# Side-chain swaps in a nanobody against ParE

The target is the plasmid stabilization system protein ParE from Pedobacter: MQVIWAPEAEETFDAIYMHILNNWGTQSAASFIRKTKKLLRSVSLMPHMFPETKFPNIRKAVIVPQSSLFYEVHQEHIGLLFFWDNRQEPLL

The starting binder is a nanobody, numbered sequentially along its chain: QVQLVESGGGLVQAGGSLRLSCAASGFIFSSRSRYWYRQAPGKEREWVAAIDGSGSRTEYADSVKGRFTISRDNAKNTVYLQMNSLKPEDTAVYYCYVFDYDEYWGQGTQVTVSA

Predicted structure:
């Protein structure tokens, strides 16, 4: 199933990725990419395997304990809505 | 089929400038952030710069801040790295990178800065 990034998903992913790069280095960033790739592959193959949130049609997939992907399942594609990382935000 | 092709590398004296290009073909990249990485012989690949899909947000590694400028031309599906005030420690193969569903790397372009 095709994966499509909303603007907010791009912005929030990039912020998390850059935060990891700047504070923890390239190995940690590469590890985050590997886990995200595995997660996106799982979502693409089994779009309903991760639990719905209290918001209609929005599902949450945990990447690492501190970071999650929020997404929607559409008829012909998966919409990535945003990524969330509690360790990077002051308002965690 | 996604392909990234870097160009613009070469030999330059310290204090000089180079402009690298990363042209993308295949899938559209106008919405995805693009990254420059570099790798010197015997060292790990390190991040250099990033630019978002619109080109309005840029980020730089501390080692290149103030010297390098990343930009993009979405009509040409191309990202640029303007490298000024080059130092011998900037010598590396420079790679263009994008993450979408999968990771895509260019073949790299060599930058050599002589003392």
């Amino acid at each position: 199933m095709q994966v499509i990034w909303a603007p907010e998903a791009e912005e929030t992913f990039d912020a998390i990725y850059m935060h990891i790069l700047n504070n923890w280095g390239t190995q940690s960033a590469a590890s985050f990419i590997r886990k995200t790739k595995k997660l996106l592959r799982s979502v693409s193959l089994m779009p309903h395997m991760f639990p719905e949130t209290k918001f209609p049609n929005i599902r949450k997939a945990v990447i690492v304990p501190q970071s999650s992907l929020f997404y929607e399942v559409h008829q012909e594609h998966i919409g990535l809505l945003f990524f969330w990382d509690n360790r990077q935000e002051p308002l965690l | 089929q996604v392909q990234l092709v870097e160009s613009g590398g070469g030999l330059v004296q310290a204090g000089g400038s180079l402009r690298l290009s990363c042209a993308a073909s295949g899938f559209i990249f106008s919405s995805r952030s693009r990254y420059w990485y570099r790798q010197a012989p015997g060292k790990e690949r390190e991040w250099v710069a990033a630019i978002d899909g619109s080109g309005s947000r840029t980020e730089y590694a501390d080692s290149v801040k103030g010297r390098f400028t990343i930009s993009r031309d979405n009509a040409k599906n191309t990202v640029y790295l303007q490298m000024n005030s080059l130092k011998p420690e900037d010598t590396a193969v420079y790679y263009c990178y994008v993450f979408d569903y999968d990771e895509y790397w260019g073949q790299g372009t060599q930058v050599t800065v002589s003392a």

Every structure and effect described here comes from computer prediction, not measurement.

## 1. Arg32 in CDR1

The first variant changes the binder's arginine 32 to serine. Arg32 lies against the target's Trp5 and Glu10 and forms a salt bridge with the glutamate.

Against the starting design, this swap is predicted to leave a far poorer binder, with no reliable placement on the target. Serine probably lacks both the reach and the positive charge this site calls for. The start remains the working design, on which new variants are built.

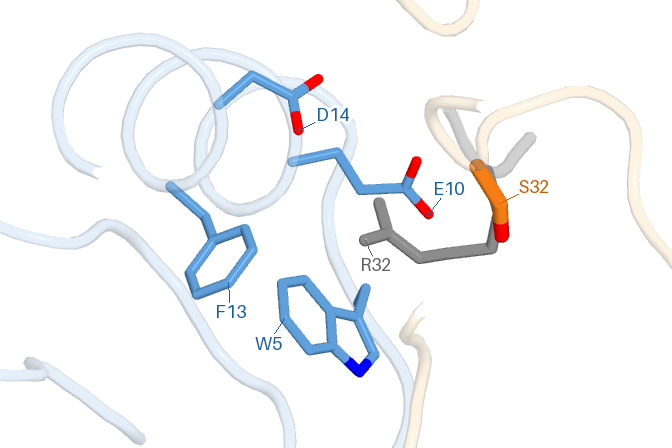
Arginine 32 to serine beside target Trp5, Glu10, Phe13 and Asp14, with the old side chain gray, the new one orange and target residues blue. Only one of the repeated predictions is pictured each time, with dashes for its possible hydrogen bonds; the text follows the consensus of the predictions, so the two can differ.

## 2. Tyr97 in CDR3

Next, the binder's tyrosine 97 goes to threonine. The tyrosine only grazes the target's Tyr17 and Ile33.

With this swap, the predicted hold on the target loosens greatly, and the binder's position becomes uncertain. Such light contacts hardly explain the loss. The ring may fill space or support neighboring binder side chains in a way threonine cannot.

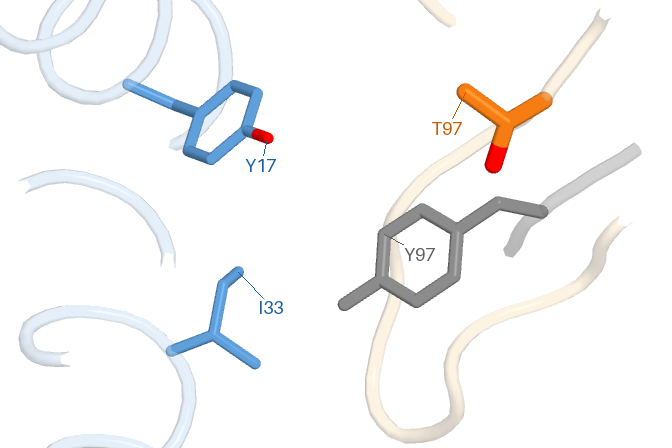
Tyrosine 97 to threonine, with target Tyr17 and Ile33.

## 3. Tyr35, Tyr97 and Asp100

This variant combines tyrosine 35 to isoleucine in CDR1 with tyrosine 97 to arginine and aspartate 100 to asparagine in CDR3. On the target, Tyr35 hydrogen-bonds to Asp14 and rests against Tyr17, Tyr97 brushes Tyr17 and Ile33, and Asp100 hydrogen-bonds to Trp5.

Swapping in all three is expected to leave a much weaker binder, and no dependable complex emerges. Losing two aromatic rings is a plausible cause, but this variant cannot apportion the blame.

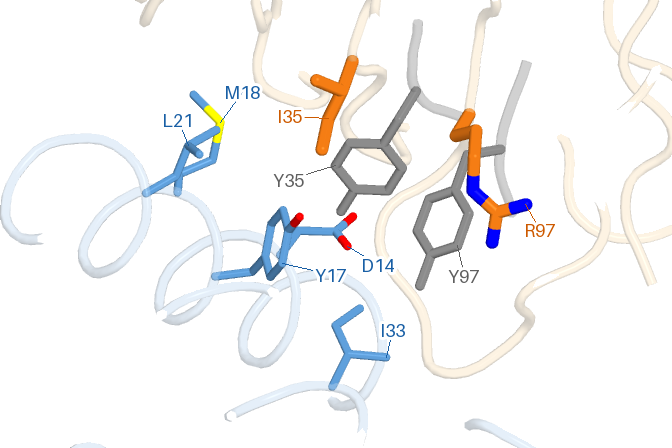
Tyrosine 35 to isoleucine and tyrosine 97 to arginine, with target Asp14, Tyr17, Met18, Leu21 and Ile33.

## 4. Ser31 in CDR1

Here the binder's serine 31, which hydrogen-bonds to the target's Glu10, goes to glycine.

The swap renders the binder neither clearly more nor less potent in the prediction, so it is not kept. Gly31 just reaches Glu10. Elsewhere, binder Ala50 settles against target Met18, and binder Tyr35 loses its hydrogen bond to target Asp14. The serine's bond seems dispensable, as exposed hydrogen bonds often are when water can replace them.

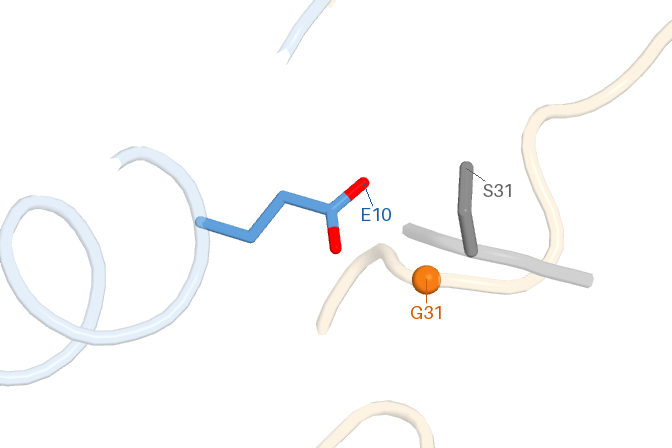
Serine 31 to glycine, with target Glu10.

## 5. Arg32, Ala50 and Asp100

The swaps are arginine 32 to tyrosine, alanine 50 to phenylalanine in CDR2, and aspartate 100 to isoleucine. Arg32 contacts the target's Trp5 and Glu10, Ala50 skims its Met18, and Asp100 hydrogen-bonds to its Trp5.

Against the working design, the trio is predicted to leave a poorer binder. Phe50 presses against target Asp14 and Met18, and binder Tyr97 against target Tyr17. However, Tyr32 makes no lasting contact, Ile100 only brushes Trp5, and binder Tyr101 loses target Val3, Leu40 and Arg41. The new packing apparently fails to repay these losses, which include the salt bridge to Glu10.

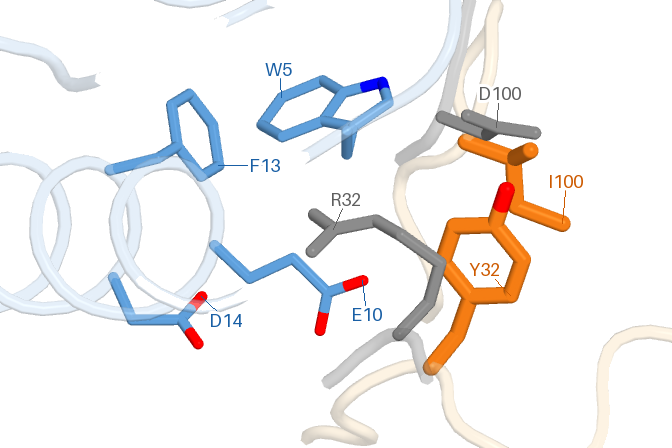
Arginine 32 to tyrosine and aspartate 100 to isoleucine, with target Trp5, Glu10, Phe13 and Asp14.

## 6. Tyr97 in CDR3

Tyrosine 97 to arginine now appears alone, replacing the ring that skims the target's Tyr17 and Ile33.

With this swap, the modelled hold loosens sharply, and the binder finds no convincing position. A flexible, charged chain probably suits these largely nonpolar neighbors poorly. This swap alone could account for the loss in variant 3, so that variant says little about its other swaps.

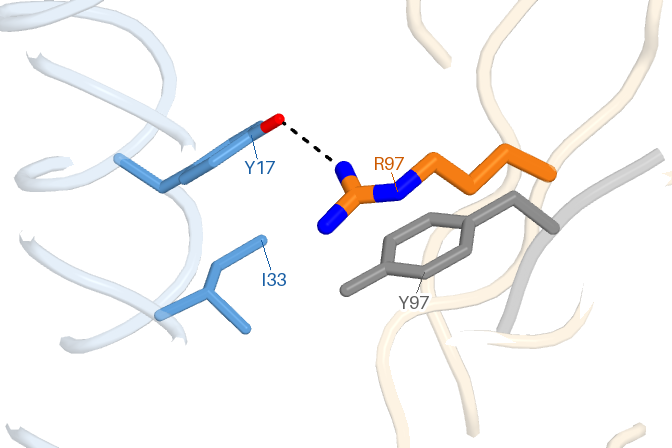
Tyrosine 97 to arginine, with target Tyr17 and Ile33.

## 7. Arg32, Tyr35 and Asp100

This variant makes arginine 32 to tyrosine, tyrosine 35 to arginine and aspartate 100 to phenylalanine. Among target residues, Arg32 engages Trp5 and Glu10, Tyr35 engages Asp14 and Tyr17, and Asp100 bonds to Trp5.

Swapping in this set is predicted to leave a far weaker binder, without a trustworthy pose. Arg35 could in principle pair with Asp14, but any such benefit seems outweighed when three established polar contacts are disturbed together.

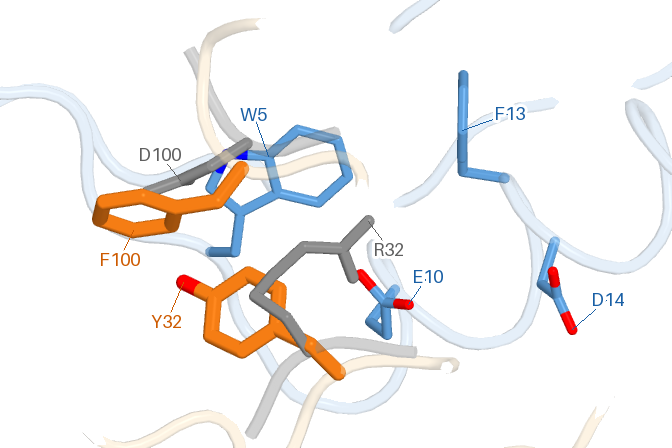
Arginine 32 to tyrosine and aspartate 100 to phenylalanine, with target Trp5, Glu10, Phe13 and Asp14.

## 8. Arg32 in CDR1

Arginine 32 to tyrosine is now the only swap, at the residue that meets the target's Trp5 and Glu10.

It renders the binder much less potent in the prediction, and the docking is unreliable. Since both small serine and bulky tyrosine fare badly, size alone is unlikely to be enough, and the charge pairing with Glu10 probably matters. Variant 5 carried this swap with a milder loss, so its other swaps may have partly compensated.

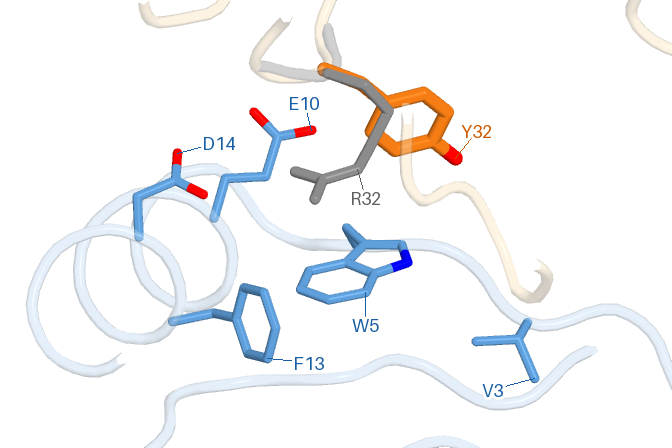
Arginine 32 to tyrosine, with the variant laid onto the earlier design's pose beside target Val3, Trp5, Glu10, Phe13 and Asp14.

## 9. Tyr97 in CDR3

The binder's tyrosine 97, in light contact with the target's Tyr17 and Ile33, goes to glutamate.

Against the working design, this is predicted to leave a far poorer binder, again without a credible placement. Neither charge is tolerated here, which suggests that the site favors an uncharged ring.

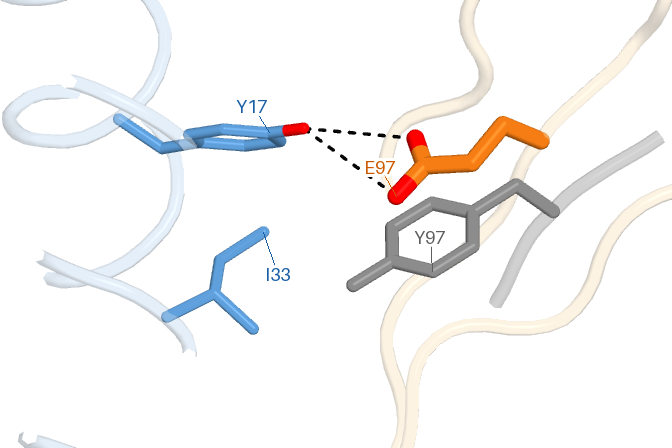
Tyrosine 97 to glutamate, with target Tyr17 and Ile33.

## 10. Asp52, Gly53 and Tyr101

In CDR2, aspartate 52 goes to serine and glycine 53 to arginine, while in CDR3 tyrosine 101 goes to asparagine. Neither CDR2 residue has a steady target contact. Tyr101 lies across the target's Val3, Leu40, Arg41 and Ser44.

With these swaps, the predicted hold tightens, and all three enter the working design. Ser52 still makes no steady contact, but Arg53 meets target Pro7 and forms salt bridges with target Glu10 and Glu11. Asn101 sits against Val3 and hydrogen-bonds to its backbone and to target Trp5, while binder Asp100 loses its own bond to Trp5. Added positive charge facing an acidic helix and a polar grip on the target's strand are both plausible gains, though neither is isolated.

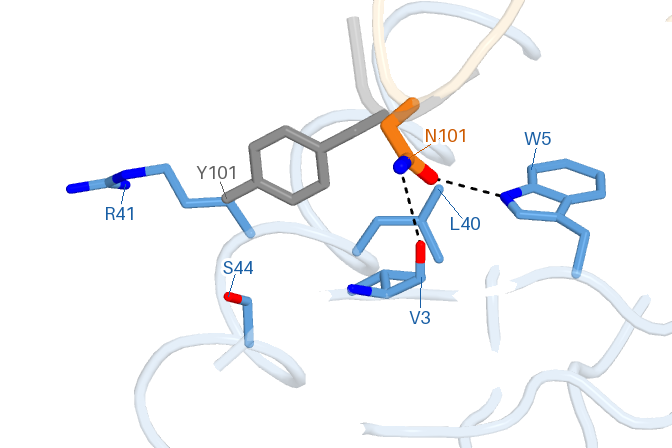
Tyrosine 101 to asparagine, with target Val3, Trp5, Leu40, Arg41 and Ser44.

## 11. Tyr97 in CDR3

The next swap is tyrosine 97 to isoleucine. In the new working design, this tyrosine rests against the target's Tyr17.

Swapping in isoleucine is expected to leave a much weaker binder, whose position is uncertain. Hydrophobicity alone appears insufficient, perhaps because a short, branched chain cannot match the reach and flat face of a ring.

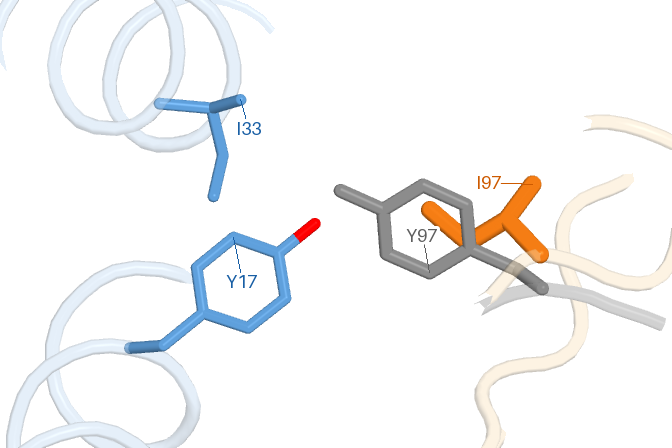
Tyrosine 97 to isoleucine, with target Tyr17 and Ile33.

## 12. Asp100 in CDR3

Here aspartate 100 goes to serine. Since variant 10, the aspartate has had no steady contact with the target.

The swap renders the binder more potent in the prediction and is carried forward. Ser100 lightly touches target Trp5 and Leu40. In the binder's framework, Tyr37 gains contact with target Thr26, and the Trp47 backbone hydrogen-bonds to that threonine. Removing an unpaired charge near nonpolar residues may ease binding, although the local contacts are too slight to settle the reason.

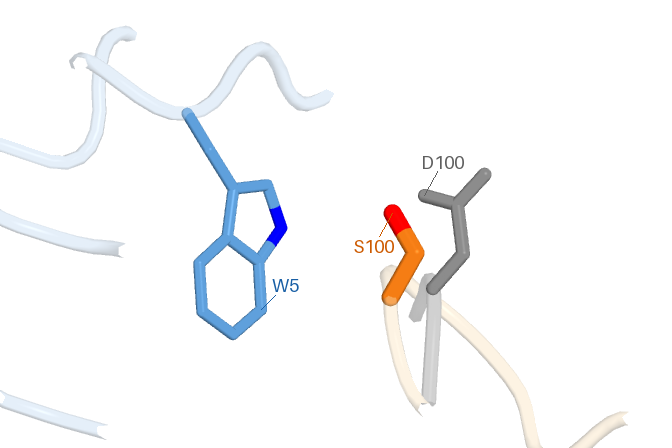
Aspartate 100 to serine, with target Trp5.

## 13. Ser31, Ser100 and Asn101

This variant makes serine 31 to threonine, serine 100 to aspartate and asparagine 101 to tyrosine. On the target, Ser31 grazes Glu10, Ser100 grazes Trp5 and Leu40, and Asn101 hydrogen-bonds to Trp5 and the Val3 backbone.

Against the working design, these swaps are predicted to leave a poorer binder. Thr31 still only grazes Glu10. Asp100 regains its bond to Trp5, Tyr101 again covers target Val3, Leu40, Arg41 and Ser44, and binder Phe99 gains contact with Leu40. The restored packing seems not to outweigh the returning charge and the loss of asparagine's bonds, though their shares cannot be separated.

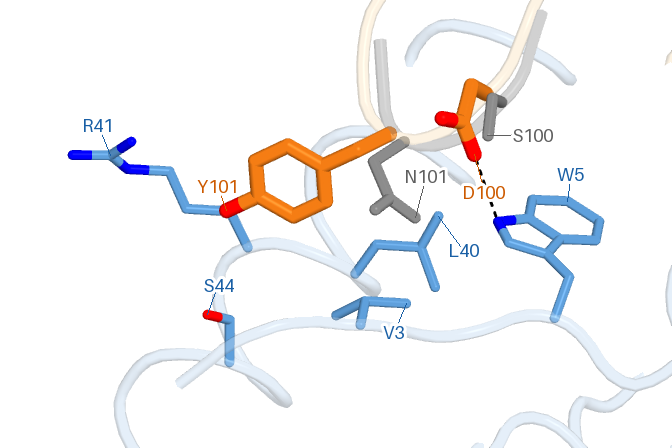
Asparagine 101 to tyrosine and serine 100 to aspartate, with target Val3, Trp5, Leu40, Arg41 and Ser44.

## 14. Tyr97 in CDR3

The binder's tyrosine 97, lying against the target's Tyr17, goes to tryptophan.

With this swap, the modelled hold is essentially unchanged, and tyrosine stays. Trp97 contacts both Tyr17 and target Ile33, while binder Tyr35 loses its bond to target Asp14 and binder Trp47 loses contact with target Asn22. That another ring is tolerated supports the idea that this position needs an aromatic side chain.

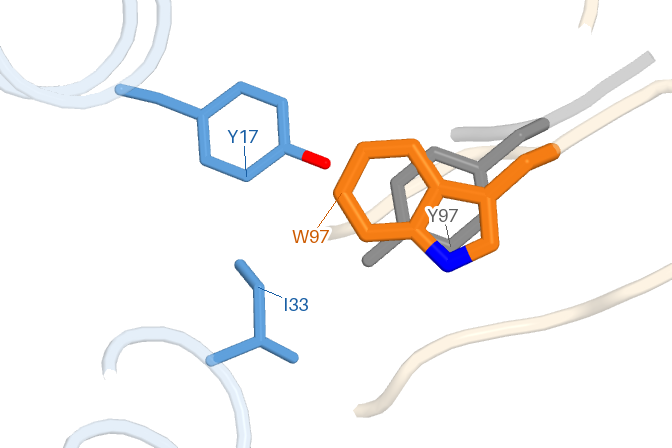
Tyrosine 97 to tryptophan, with target Tyr17 and Ile33.

## 15. Tyr97 in CDR3

Tyrosine 97 to isoleucine returns, now in the design carrying Ser100. The tyrosine still leans on the target's Tyr17.

Swapping in isoleucine is again predicted to leave a far weaker binder. This time the contacts can be read: Ile97 has no stable contact with the target, although binder Arg57 gains one with target Met18. This fits the inference that isoleucine falls short of Tyr17.

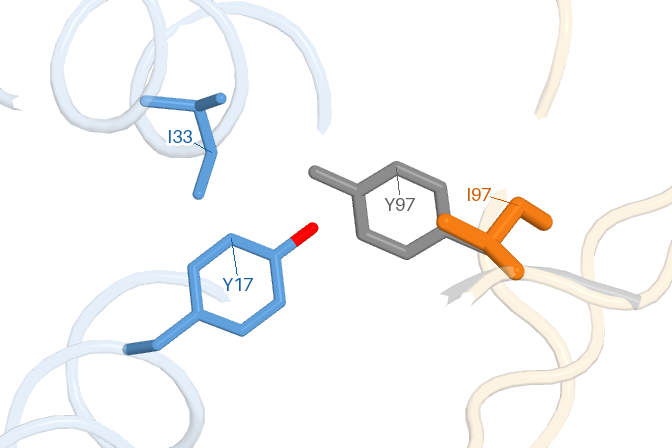
Tyrosine 97 to isoleucine, with target Tyr17 and Ile33.

## 16. Ser31 in CDR1

Here the binder's serine 31, which just reaches the target's Glu10, goes to arginine.

The swap renders the binder neither more nor less potent to any clear degree in the prediction, and is set aside. Arg31 only brushes Glu10, while binder Arg57 gains contact with target Met18. No new salt bridge forms, perhaps because binder Arg32 and Arg53 are already better placed to meet the glutamate.

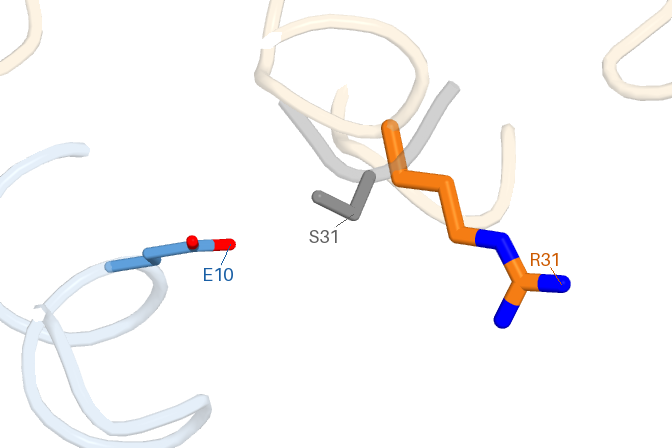
Serine 31 to arginine, with target Glu10.

## 17. Arg32, Arg57 and Asp102

The swaps are arginine 32 to glutamate, arginine 57 to proline in CDR2, and aspartate 102 to asparagine in CDR3. On the target, Arg32 meets Trp5 and pairs with Glu10, Arg57 skims Ala15 and Met18, and Asp102 forms a salt bridge with Lys37.

Against the working design, this set is predicted to leave a far poorer binder. Glu32 puts a negative charge close to Glu10, Pro57 has no steady contact, and Asn102 only grazes Lys37. Repulsion at position 32 is a likely contributor, but the second lost salt bridge and the proline may also count.

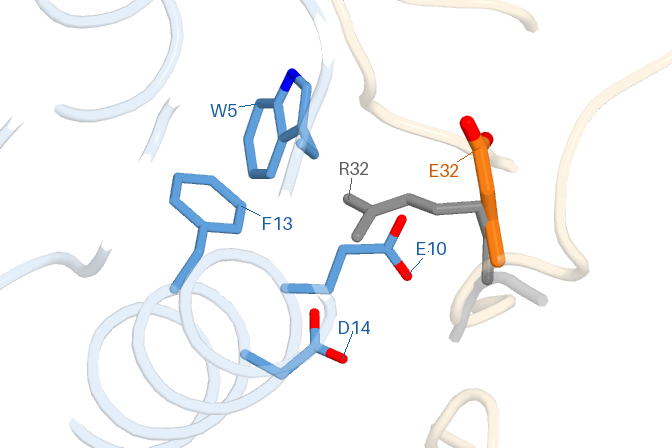
Arginine 32 to glutamate, with target Trp5, Glu10, Phe13 and Asp14.

## 18. Ser33 in CDR1

The binder's serine 33, which hydrogen-bonds to the target's Asp14, goes to glycine.

With this swap, the predicted hold tightens, and glycine joins the working design. Gly33 only skims Asp14, but binder Arg53 now packs against target Glu10 and Glu11, and binder Arg57 against target Met18. Binder Tyr37 loses contact with target Thr26. Removing the side chain may let CDR2 settle closer to the helix, repaying the lost hydrogen bond.

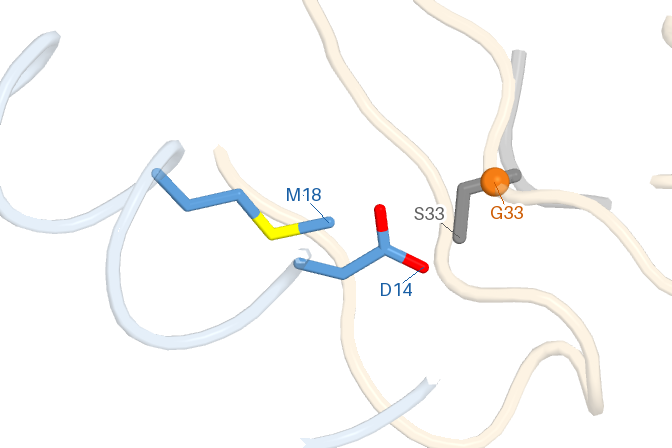
Serine 33 to glycine, with target Asp14 and Met18.

## What the predictions favor

Variant 18 is the best design overall, with a confidently modelled interface and far better predicted binding than the start. It carries serine 33 to glycine, aspartate 52 to serine, glycine 53 to arginine, aspartate 100 to serine and tyrosine 101 to asparagine.

Its sequence is: QVQLVESGGGLVQAGGSLRLSCAASGFIFSSRGRYWYRQAPGKEREWVAAISRSGSRTEYADSVKGRFTISRDNAKNTVYLQMNSLKPEDTAVYYCYVFSNDEYWGQGTQVTVSA

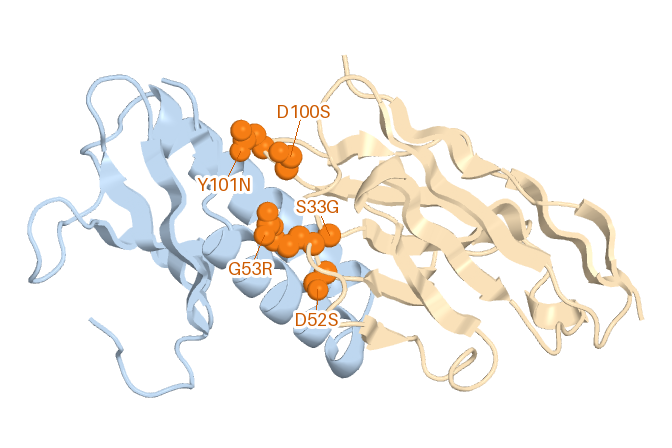
The whole final complex, with the target pale blue, the binder pale orange and side chains that differ from the start as orange spheres.

The predictions favor positive charge facing the target's Glu10 and Glu11. Binder Arg32 has the firmest support, and Arg53 joins it, although that swap came in a group. Opposite target Lys37, binder Asp102 and Glu103 supply negative charge, but neither was tested alone.

Aromatic binder side chains carry much of the remaining interface. Position 97 needs tyrosine or tryptophan against target Tyr17. Phe99, never varied, contacts target Trp5, Phe13, Ile33, Thr36, Lys37 and Leu40. Tyr35, Tyr37 and Trp47 together cover target Asp14, Tyr17, Met18, Leu21, Asn22 and Thr26, though their individual importance is unknown.

Small, uncharged residues are favored at binder positions 33 and 100, where glycine and serine each improve predicted binding alone. Asparagine at 101 suits the target's strand at Val3 and Trp5, on evidence from combined swaps, while position 31 is tolerant.

Above all, the predictions argue against replacing binder Arg32, putting a non-aromatic residue at 97, or leaving an unpaired aspartate at 100.